Changing a nanobody against a Ralstonia Hpt domain

The target is an Hpt domain-containing protein from Ralstonia solanacearum.

Target sequence: MLTELFGTDPGQWRVLIDLFCDTVWQDLASLEAAIARRAVADIATAVHRIVGSARMFGHAPIGDAACAVERLAHGSDDSGHARPADLQSAVISLRMRIDAFRRQAQRCEWPDAVGSG

Starting nanobody, numbered sequentially rather than by an antibody scheme: QVQLVESGGGLVQAGGSLRLSCAASGRIFDDYAIGWFRQAPGKEREFVAAITWEDGSTYYADSVKGRFTISRDNAKNTVYLQMNSLKPEDTAVYYCAAFDDNDTTINANSESHYWGQGTQVTVSS

In silico complex, binder last:
């Protein structure tokens, strides 16, 4: 997706990577704060933004982990059986995926620009 | 390929402490994490703690945060879980696992994870 929008300019890709990293990092902090407050609507809002950002950037691991969190946050009303431990595990998985991406981005260890595939 | 051997389990009184060890053999790549999962009788396996191999970042389930500490000794290829202030609900078989920290799943029974055989921790009343 990003390659189709921006081609292979390394400087432009770096700006987009940094923007994505900063955006999901900030939204993750908002999600974790909302969970600590048990603010269900704020949880849903924060994770929905992460899903959208990951889909736009084309980062499936973060997107998939965020979707799992979103499903568990919404499912608690209908099932009444979504366990807090399941939501927590999904959030930890999401945090690990975001942290891994940030470490890779900070080290500049991309094979080429982005999507060297 | 990684092989994992857990040790250090046992019986302990509530409020007590145990230290689990996970000795890894084989090559561990920089993008791997090693962690602990636990499974109580009749329950699904759940995440406890993980440490990334390259930079030592740590992650904990909320139920153990502040009580458990994960650490590693790269020279010995060993990961430790120091468990303090143990509660009866901590009773479980504890499994060491190695997994790619870019993988989307930290608590699955995934064939992509390397699993140890488990060590029993029992916390009495």
């Amino acid at each position: 997706m990003l390659t189709e929008l921006f081609g292979t300019d390394p400087g432009q890709w770096r700006v987009l990577i940094d923007l994505f990293c900063d955006t999901v990092w900030q939204d993750l902090a908002s999600l974790e704060a909302a969970i600590a407050r048990r603010a269900v609507a704020d949880i849903a809002t924060a994770v929905h933004r992460i899903v959208g950002s990951a889909r736009m950037f084309g980062h499936a691991p973060i997107g998939d982990a965020a979707c799992a969190v979103e499903r568990l946050a919404h499912g608690s009303d209908d099932s009444g059986h979504a366990r807090p431990a399941d939501l927590q595990s999904a959030v930890i998985s999401l945090r690990m995926r975001i942290d891994a991406f940030r470490r890779q981005a900070q080290r500049c260890e991309w094979p080429d620009a982005v999507g060297s595939g | 390929q990684v092989q994992l051997v857990e040790s250090g389990g046992g019986l302990v009184q509530a409020g007590g402490s145990l230290r689990l060890s996970c000795a890894a053999s084989g090559r561990i790549f920089d993008d791997y994490a090693i962690g602990w999962f636990r499974q109580a009788p009749g329950k699904e396996r759940e995440f406890v703690a993980a440490i990334t191999w390259e930079d030592g970042s740590t992650y904990y389930a909320d139920s153990v945060k502040g009580r458990f500490t994960i650490s590693r000794d790269n020279a010995k290829n060993t990961v430790y879980l120091q468990m303090n202030s143990l509660k009866p609900e901590d009773t479980a078989v504890y499994y060491c696992a190695a997994f790619d920290d870019n993988d989307t799943t930290i608590n699955a029974n995934s064939e992509s994870h390397y699993w140890g055989q488990g060590t029993q921790v029992t916390v009495s009343s």

All structures and outcomes here come from computational predictions of the interface, not from measurements.

Q: Tyr59Leu + Ile106Asn alters the binder's CDR2 and CDR3 loops. Tyr59 lies against target Ile92, Arg95 and Met96 and hydrogen-bonds to Asp99, while Ile106 rests on target Ile92, Ser93 and Met96. Good idea or bad idea for binding?

A: Bad idea; predicted binding drops sharply. No reliable bound arrangement emerges, and the starting design remains the incumbent, the best so far. Leucine lacks tyrosine's ring and hydroxyl, and asparagine brings a polar amide to a greasy patch, so either change could be responsible.

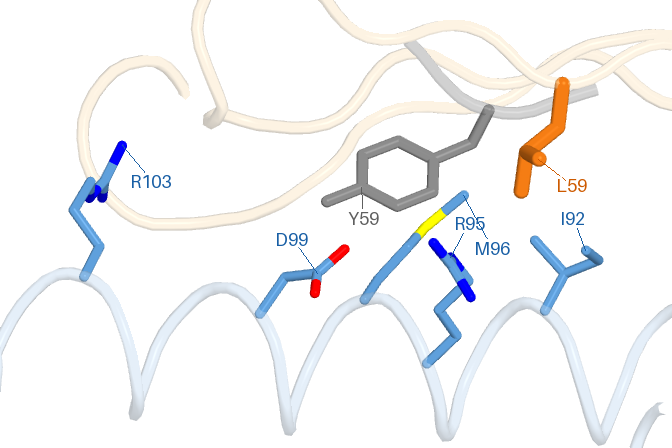
Tyr59Leu, with the old side chain in gray, the new one in orange, and target Ile92, Arg95, Met96, Asp99 and Arg103 in blue. Each close-up shows one of several predicted models, with close polar atoms joined by dashes; a bond that most other predictions lack is treated as absent in the text.

Q: In CDR2, Thr52 only grazes target Arg103, while Tyr59 spans the target helix from Ile92 to Asp99. Would you expect Thr52Arg + Tyr59Val to loosen the binder's hold?

A: Yes, the predicted hold loosens greatly, and the binder cannot be placed with confidence. Valine is probably too short to cover tyrosine's site, and the new arginine may also repel target Arg103.

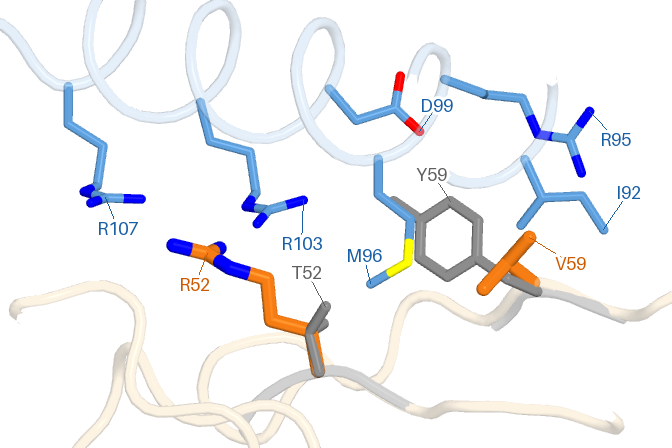
Thr52Arg + Tyr59Val laid onto the earlier pose, near target Met96, Asp99, Arg103 and Arg107.

Q: Asp55 in CDR2 forms a salt bridge with target Arg103, and binder Tyr59 hydrogen-bonds to target Asp99. What's the verdict on Asp55Pro + Tyr59Trp?

A: Unfavourable, with much weaker predicted binding and no trustworthy pose. Proline removes the charge and constrains the loop, while tryptophan, though aromatic, is bulkier than tyrosine and has no hydroxyl. Both changes may contribute.

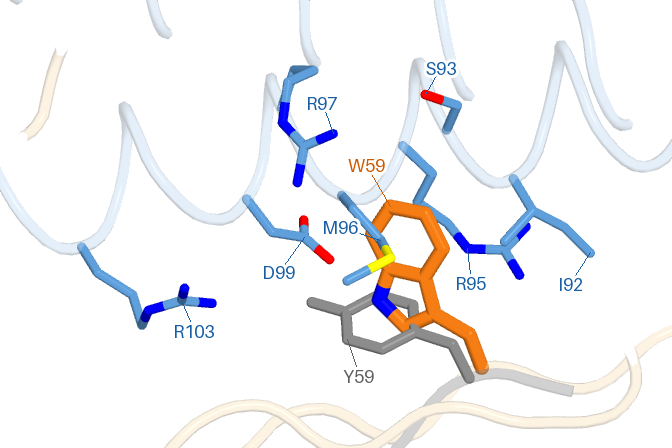
Tyr59Trp overlaid on the earlier pose, beside target Ile92, Arg95, Met96 and Asp99.

Q: Ser57 in CDR2 just brushes target Arg103, and binder Ile106 sits against target Ile92, Ser93 and Met96. What happens to binding if we go with Ser57Thr + Ile106Val?

A: It is predicted to get much weaker, although both changes are conservative. The shorter valine may fill the hydrophobic patch less well, but with no dependable pose, the contacts cannot explain so large a loss.

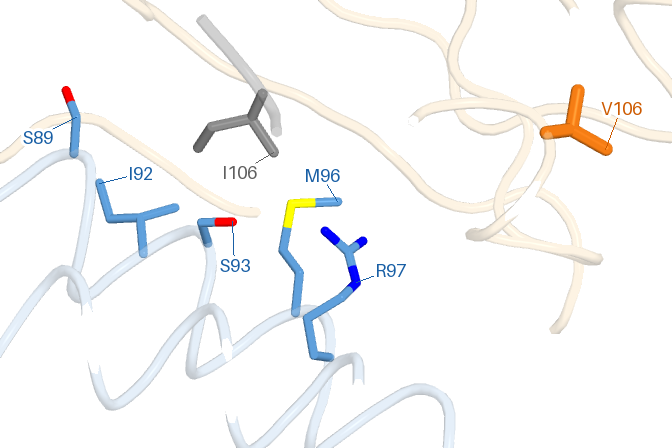
Ile106Val laid onto the earlier pose, with target Ser89, Ile92, Ser93 and Met96.

Q: Ala33 in CDR1 scarcely reaches target Met96, and Thr104 in CDR3 skims target Ser93 and Arg97. Is the Ala33Tyr + Thr104Gly variant worse at binding than the incumbent?

A: No, it is predicted to be better, and both changes carry forward. Tyr33 lies against target Met96 and hydrogen-bonds to its backbone. Gly104 makes only faint contact with target Ala65, Ala68, Ala90, Ser93 and Arg97. The ring plausibly fills a gap and glycine may let CDR3 settle closer, but this step does not separate their effects.

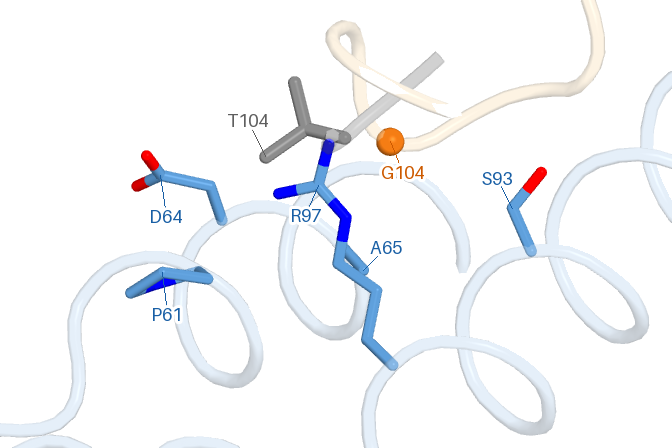
Thr104Gly with target Pro61, Asp64, Ala65, Ser93 and Arg97.

Q: Binder Tyr33 now engages target Met96, while binder Ser57 still only brushes target Arg103. Tyr33Val + Ser57Ile: good idea or bad idea?

A: Bad idea; computed affinity falls. Val33 hardly reaches target Met96, and Ile57 merely grazes target Asp99 and Arg103. Binder Asp101 gains a salt bridge to target Arg103, apparently too little to offset the lost ring and hydrogen bond.

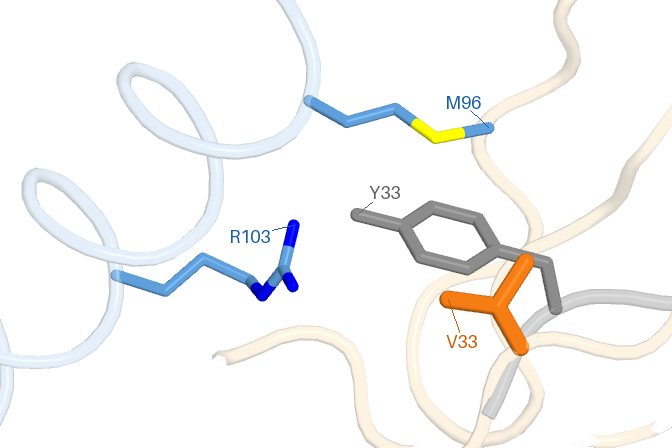
Tyr33Val beside target Met96 and Arg103.

Q: Ala50 in CDR2 has only slight contact with target Met96, as does the binder's Asp103, in CDR3, with target Arg97. Would you expect Ala50Leu + Asp103Asn to loosen the hold?

A: Yes, the modelled hold loosens. Leu50 presses against target Met96, and Asn103 stays marginal. However, binder Tyr33 loses its hydrogen bond to target Met96, and binder Glu54 its salt bridge to target Arg107. The pair may nudge the interface out of register, at a cost that a new contact between binder Glu44 and target Arg83 does not repay.

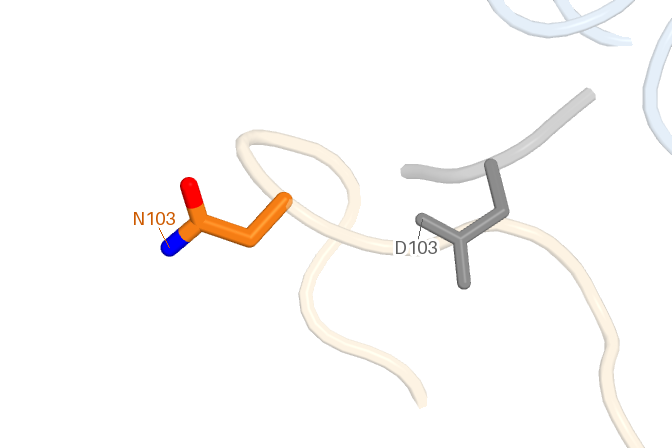
Asp103Asn, with the old binder laid onto the new pose and no target residue near enough to draw.

Q: Binder Tyr59 contacts target Ile92, Arg95, Met96 and Asp99. Binder Ile106 rests on target Ile92 and Met96, with backbone hydrogen bonds to Ser89 and Ser93. What's the verdict on Tyr59Trp + Ile106Ser?

A: Strongly unfavourable for predicted binding, with no convincing placement of the binder. Serine probably gives up hydrophobic contact, and tryptophan may fit poorly where tyrosine sits.

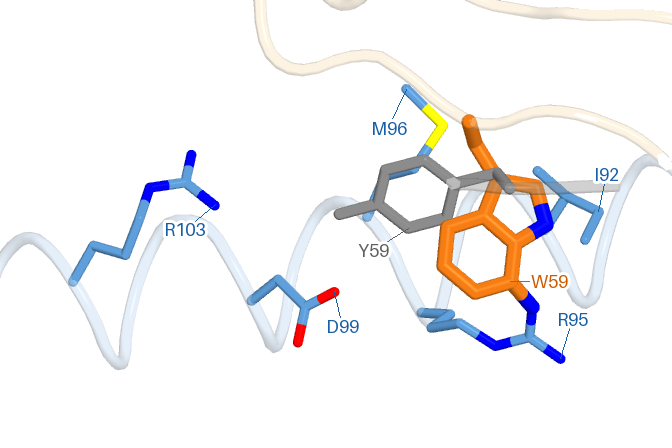
Tyr59Trp among target Ile92, Arg95, Met96, Asp99 and Arg103.

Q: Binder Tyr33 leans on target Met96 and bonds to its backbone, whereas binder Ser57 hardly meets target Arg103. What happens to binding with Tyr33Trp + Ser57Leu?

A: It gets far weaker in the prediction. Trp33 still lies against target Met96 but loses the hydrogen bond, and Leu57 sits against target Asp99. A larger ring seems no substitute for a well-placed hydroxyl, and covering a carboxylate with leucine may add a penalty.

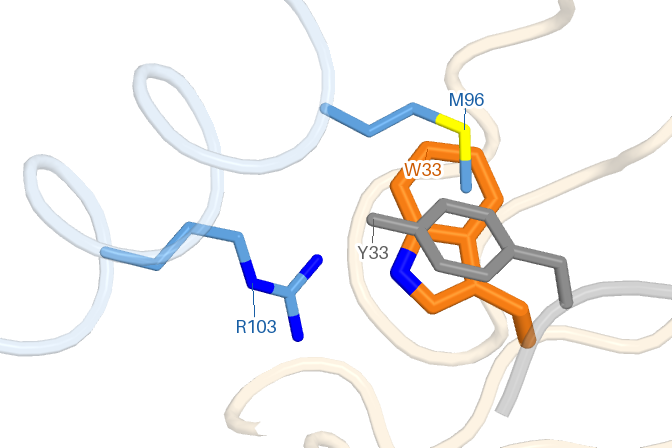
Tyr33Trp next to target Met96 and Arg103.

Q: Binder Thr52 grazes target Arg103. Asp101 in CDR3 touches and hydrogen-bonds to target Ser93 and has a backbone hydrogen bond to Arg97. Is Thr52Ala + Asp101Glu worse at binding than the incumbent?

A: No, predicted binding is better, and this variant becomes the incumbent. Glu101 takes new partners, resting on target Ala100, forming salt bridges with Arg103 and Arg107, and hydrogen-bonding to Gln104. Ala52 stays peripheral, while binder Tyr33 and Glu54 gain contact with target Arg103, including a hydrogen bond from the tyrosine. Binder Glu44 loses a salt bridge to target Arg83, and binder Tyr59 its contact with target Ile92. Glutamate's extra length probably brings its charge within reach of the arginines, though the smaller alanine may help by making room.

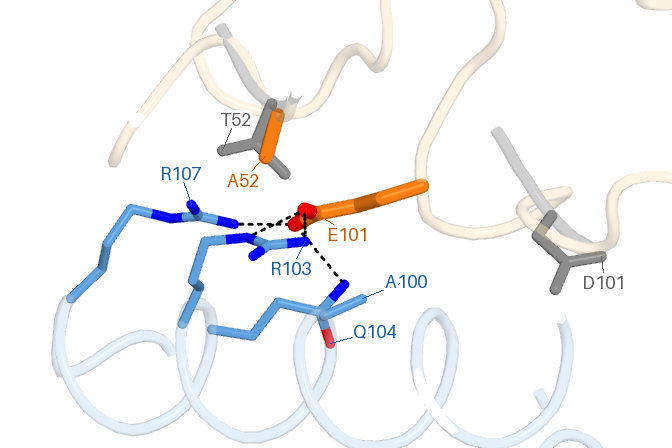
Thr52Ala + Asp101Glu, with the old binder laid onto the new pose, near target Ala100, Arg103, Gln104 and Arg107.

Q: Binder Tyr59 contacts target Arg95, Met96 and Asp99, and binder Glu101 pairs with target Arg103 and Arg107. Is Tyr59Arg + Glu101Met a good idea or a bad one?

A: A bad one; predicted affinity falls steeply, and the pose becomes uncertain. Methionine cannot form salt bridges, and the new arginine may be unwelcome beside target Arg95.

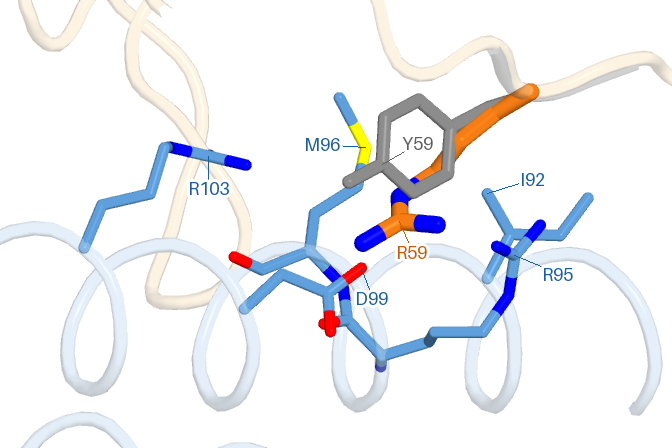
Tyr59Arg overlaid on the earlier pose, with target Arg95, Met96, Asp99 and Arg103.

Q: Binder Asp55 pairs with target Arg103, while binder Tyr59 covers target Arg95 and Met96 and bonds to Asp99. Would you expect Asp55Asn + Tyr59Val to loosen the hold?

A: Yes, it is predicted to loosen a great deal, leaving no credible docked arrangement. Asparagine keeps aspartate's shape without its charge, and valine lacks tyrosine's reach, so both sites probably suffer.

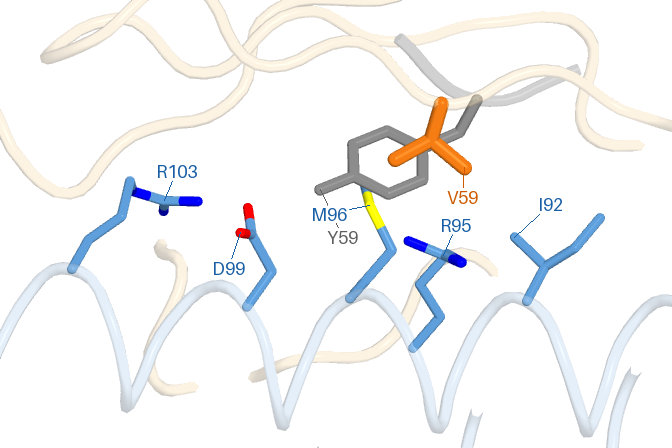
Tyr59Val with target Ile92, Arg95, Met96 and Asp99.

Q: Asp55Glu + Tyr59Ser replaces the same binder residues, the partners of target Arg103 and of target Arg95, Met96 and Asp99, with another acid and another hydroxyl-bearing residue. What's the verdict?

A: Unfavourable, with far weaker computed binding and a different pose. Ser59 touches and hydrogen-bonds to target Arg95 and Asp99 but does not cover Met96, and Glu55 finds no lasting partner. Keeping the functional groups seems insufficient when side-chain length and shape change.

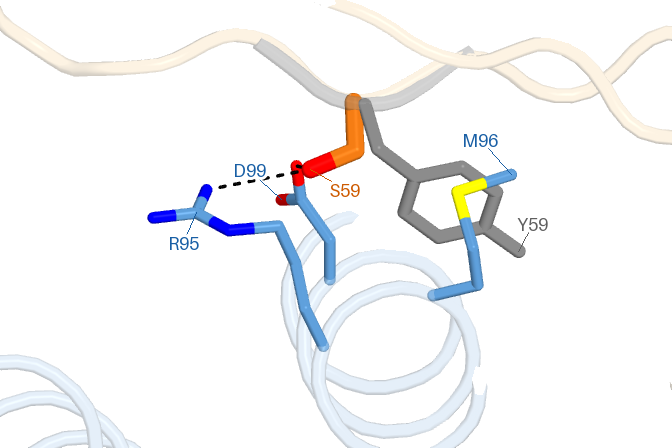
Tyr59Ser, with the old binder laid onto the new pose, beside target Arg95, Met96 and Asp99.

Q: Binder Ser57 skims target Arg103, and Phe99 in CDR3 lies against target Met96. What happens to binding if we go with Ser57Val + Phe99Trp?

A: It is predicted to improve, and both changes join the incumbent. Val57 only lightly touches target Arg95, Asp99 and Arg103, and Trp99 has less contact with target Met96 than phenylalanine does. The contacts do not explain this gain.

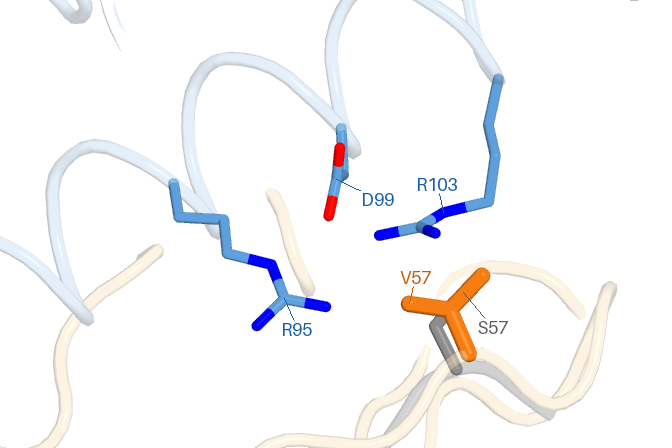
Ser57Val near target Arg95, Asp99 and Arg103.

Q: Thr58 in CDR2 has a backbone hydrogen bond to target Arg95. Asn102 in CDR3 has one to target Arg97 and also hydrogen-bonds to Gln104. Is Thr58Tyr + Asn102Glu worse at binding than the incumbent?

A: Yes, it is predicted to be worse. Tyr58 merely brushes target Arg95, and Glu102 keeps the backbone bond but loses target Gln104. Binder Tyr59 also sits less snugly against target Asp99. The lost hydrogen bonds are a likely cause, and the added acid gains no salt bridge in return.

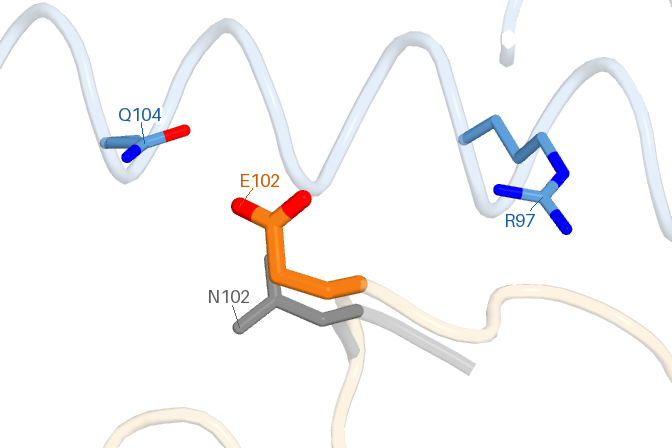
Asn102Glu with target Arg97 and Gln104.

Q: Binder Asp55 forms a salt bridge with target Arg103, and binder Glu101 rests on target Ala100 while pairing with Arg103 and Arg107. Asp55Gln + Glu101Phe: good idea or bad idea?

A: Bad idea; modelled binding drops heavily. Gln55 still touches target Arg103, and Phe101 covers target Ala100 and Arg103, but their salt bridges are gone. Binder Tyr33, Thr58 and Asn102 lose hydrogen bonds, although Tyr59 and Ile106 gain some contact. The target's arginines appear to need opposite charge as well as a surface to lie against.

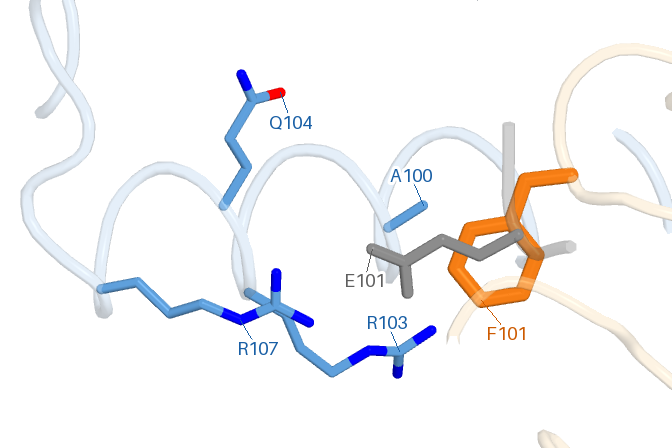
Glu101Phe beside target Ala100, Arg103, Gln104 and Arg107.

Q: Binder Tyr33 touches and hydrogen-bonds to target Met96 and Arg103, and binder Glu101 pairs with target Arg103 and Arg107. Would you expect Tyr33Ser + Glu101Ile to loosen the hold?

A: Yes, the predicted hold is far looser. Ser33 scarcely reaches target Met96, and Ile101 lies against target Met96 and Arg97, with a backbone hydrogen bond to the latter. Other contacts reshuffle, and binder Glu44 regains its salt bridge to target Arg83. Losing the ring and the acid together probably outweighs such gains.

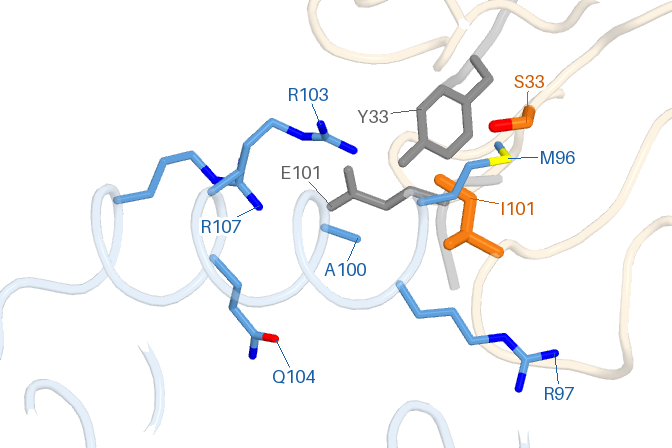
Tyr33Ser + Glu101Ile with target Met96, Arg97, Arg103 and Arg107.

The best design overall carries Ala33Tyr + Thr52Ala + Ser57Val + Phe99Trp + Asp101Glu + Thr104Gly. It is predicted to bind far better than the starting nanobody, with a confidently modelled interface.

Final sequence: QVQLVESGGGLVQAGGSLRLSCAASGRIFDDYYIGWFRQAPGKEREFVAAIAWEDGVTYYADSVKGRFTISRDNAKNTVYLQMNSLKPEDTAVYYCAAWDENDGTINANSESHYWGQGTQVTVSS

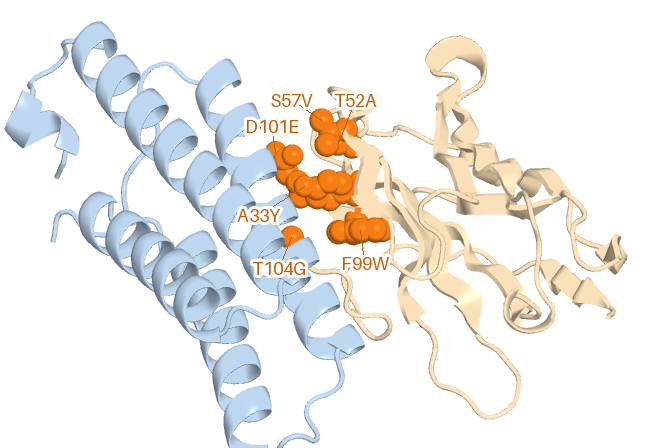
The whole final complex, with the target in pale blue, the binder in pale orange, and side chains that differ from the start as orange spheres.

The predictions favour a binder that follows the target's helical surface from Gln88 to Arg107. Around target Ile92 and Met96, they favour aromatic or hydrophobic side chains, supplied by binder Tyr33, Phe47, Tyr59 and Ile106. Tyrosine seems to suit positions 33 and 59 because it combines a ring with hydrogen bonding, from Tyr33 to target Arg103 and the Met96 backbone, and from Tyr59 to target Asp99.

Facing target Arg103 and Arg107, they favour acids of suitable reach: binder Glu54, Asp55 and Glu101. Hydrogen bonds complete the interface, linking binder Asp62 to target Gln88, binder Thr58 to target Arg95, binder Asn102 to target Arg97 and Gln104, and binder Asp103 to target Arg97.

The predictions disfavour replacing either of those tyrosines, shrinking Ile106 or making it polar, removing the charge at binder position 55 or 101, and adding bulk at the expense of existing hydrogen bonds. Because every step pairs two changes, these preferences for individual positions remain inferences.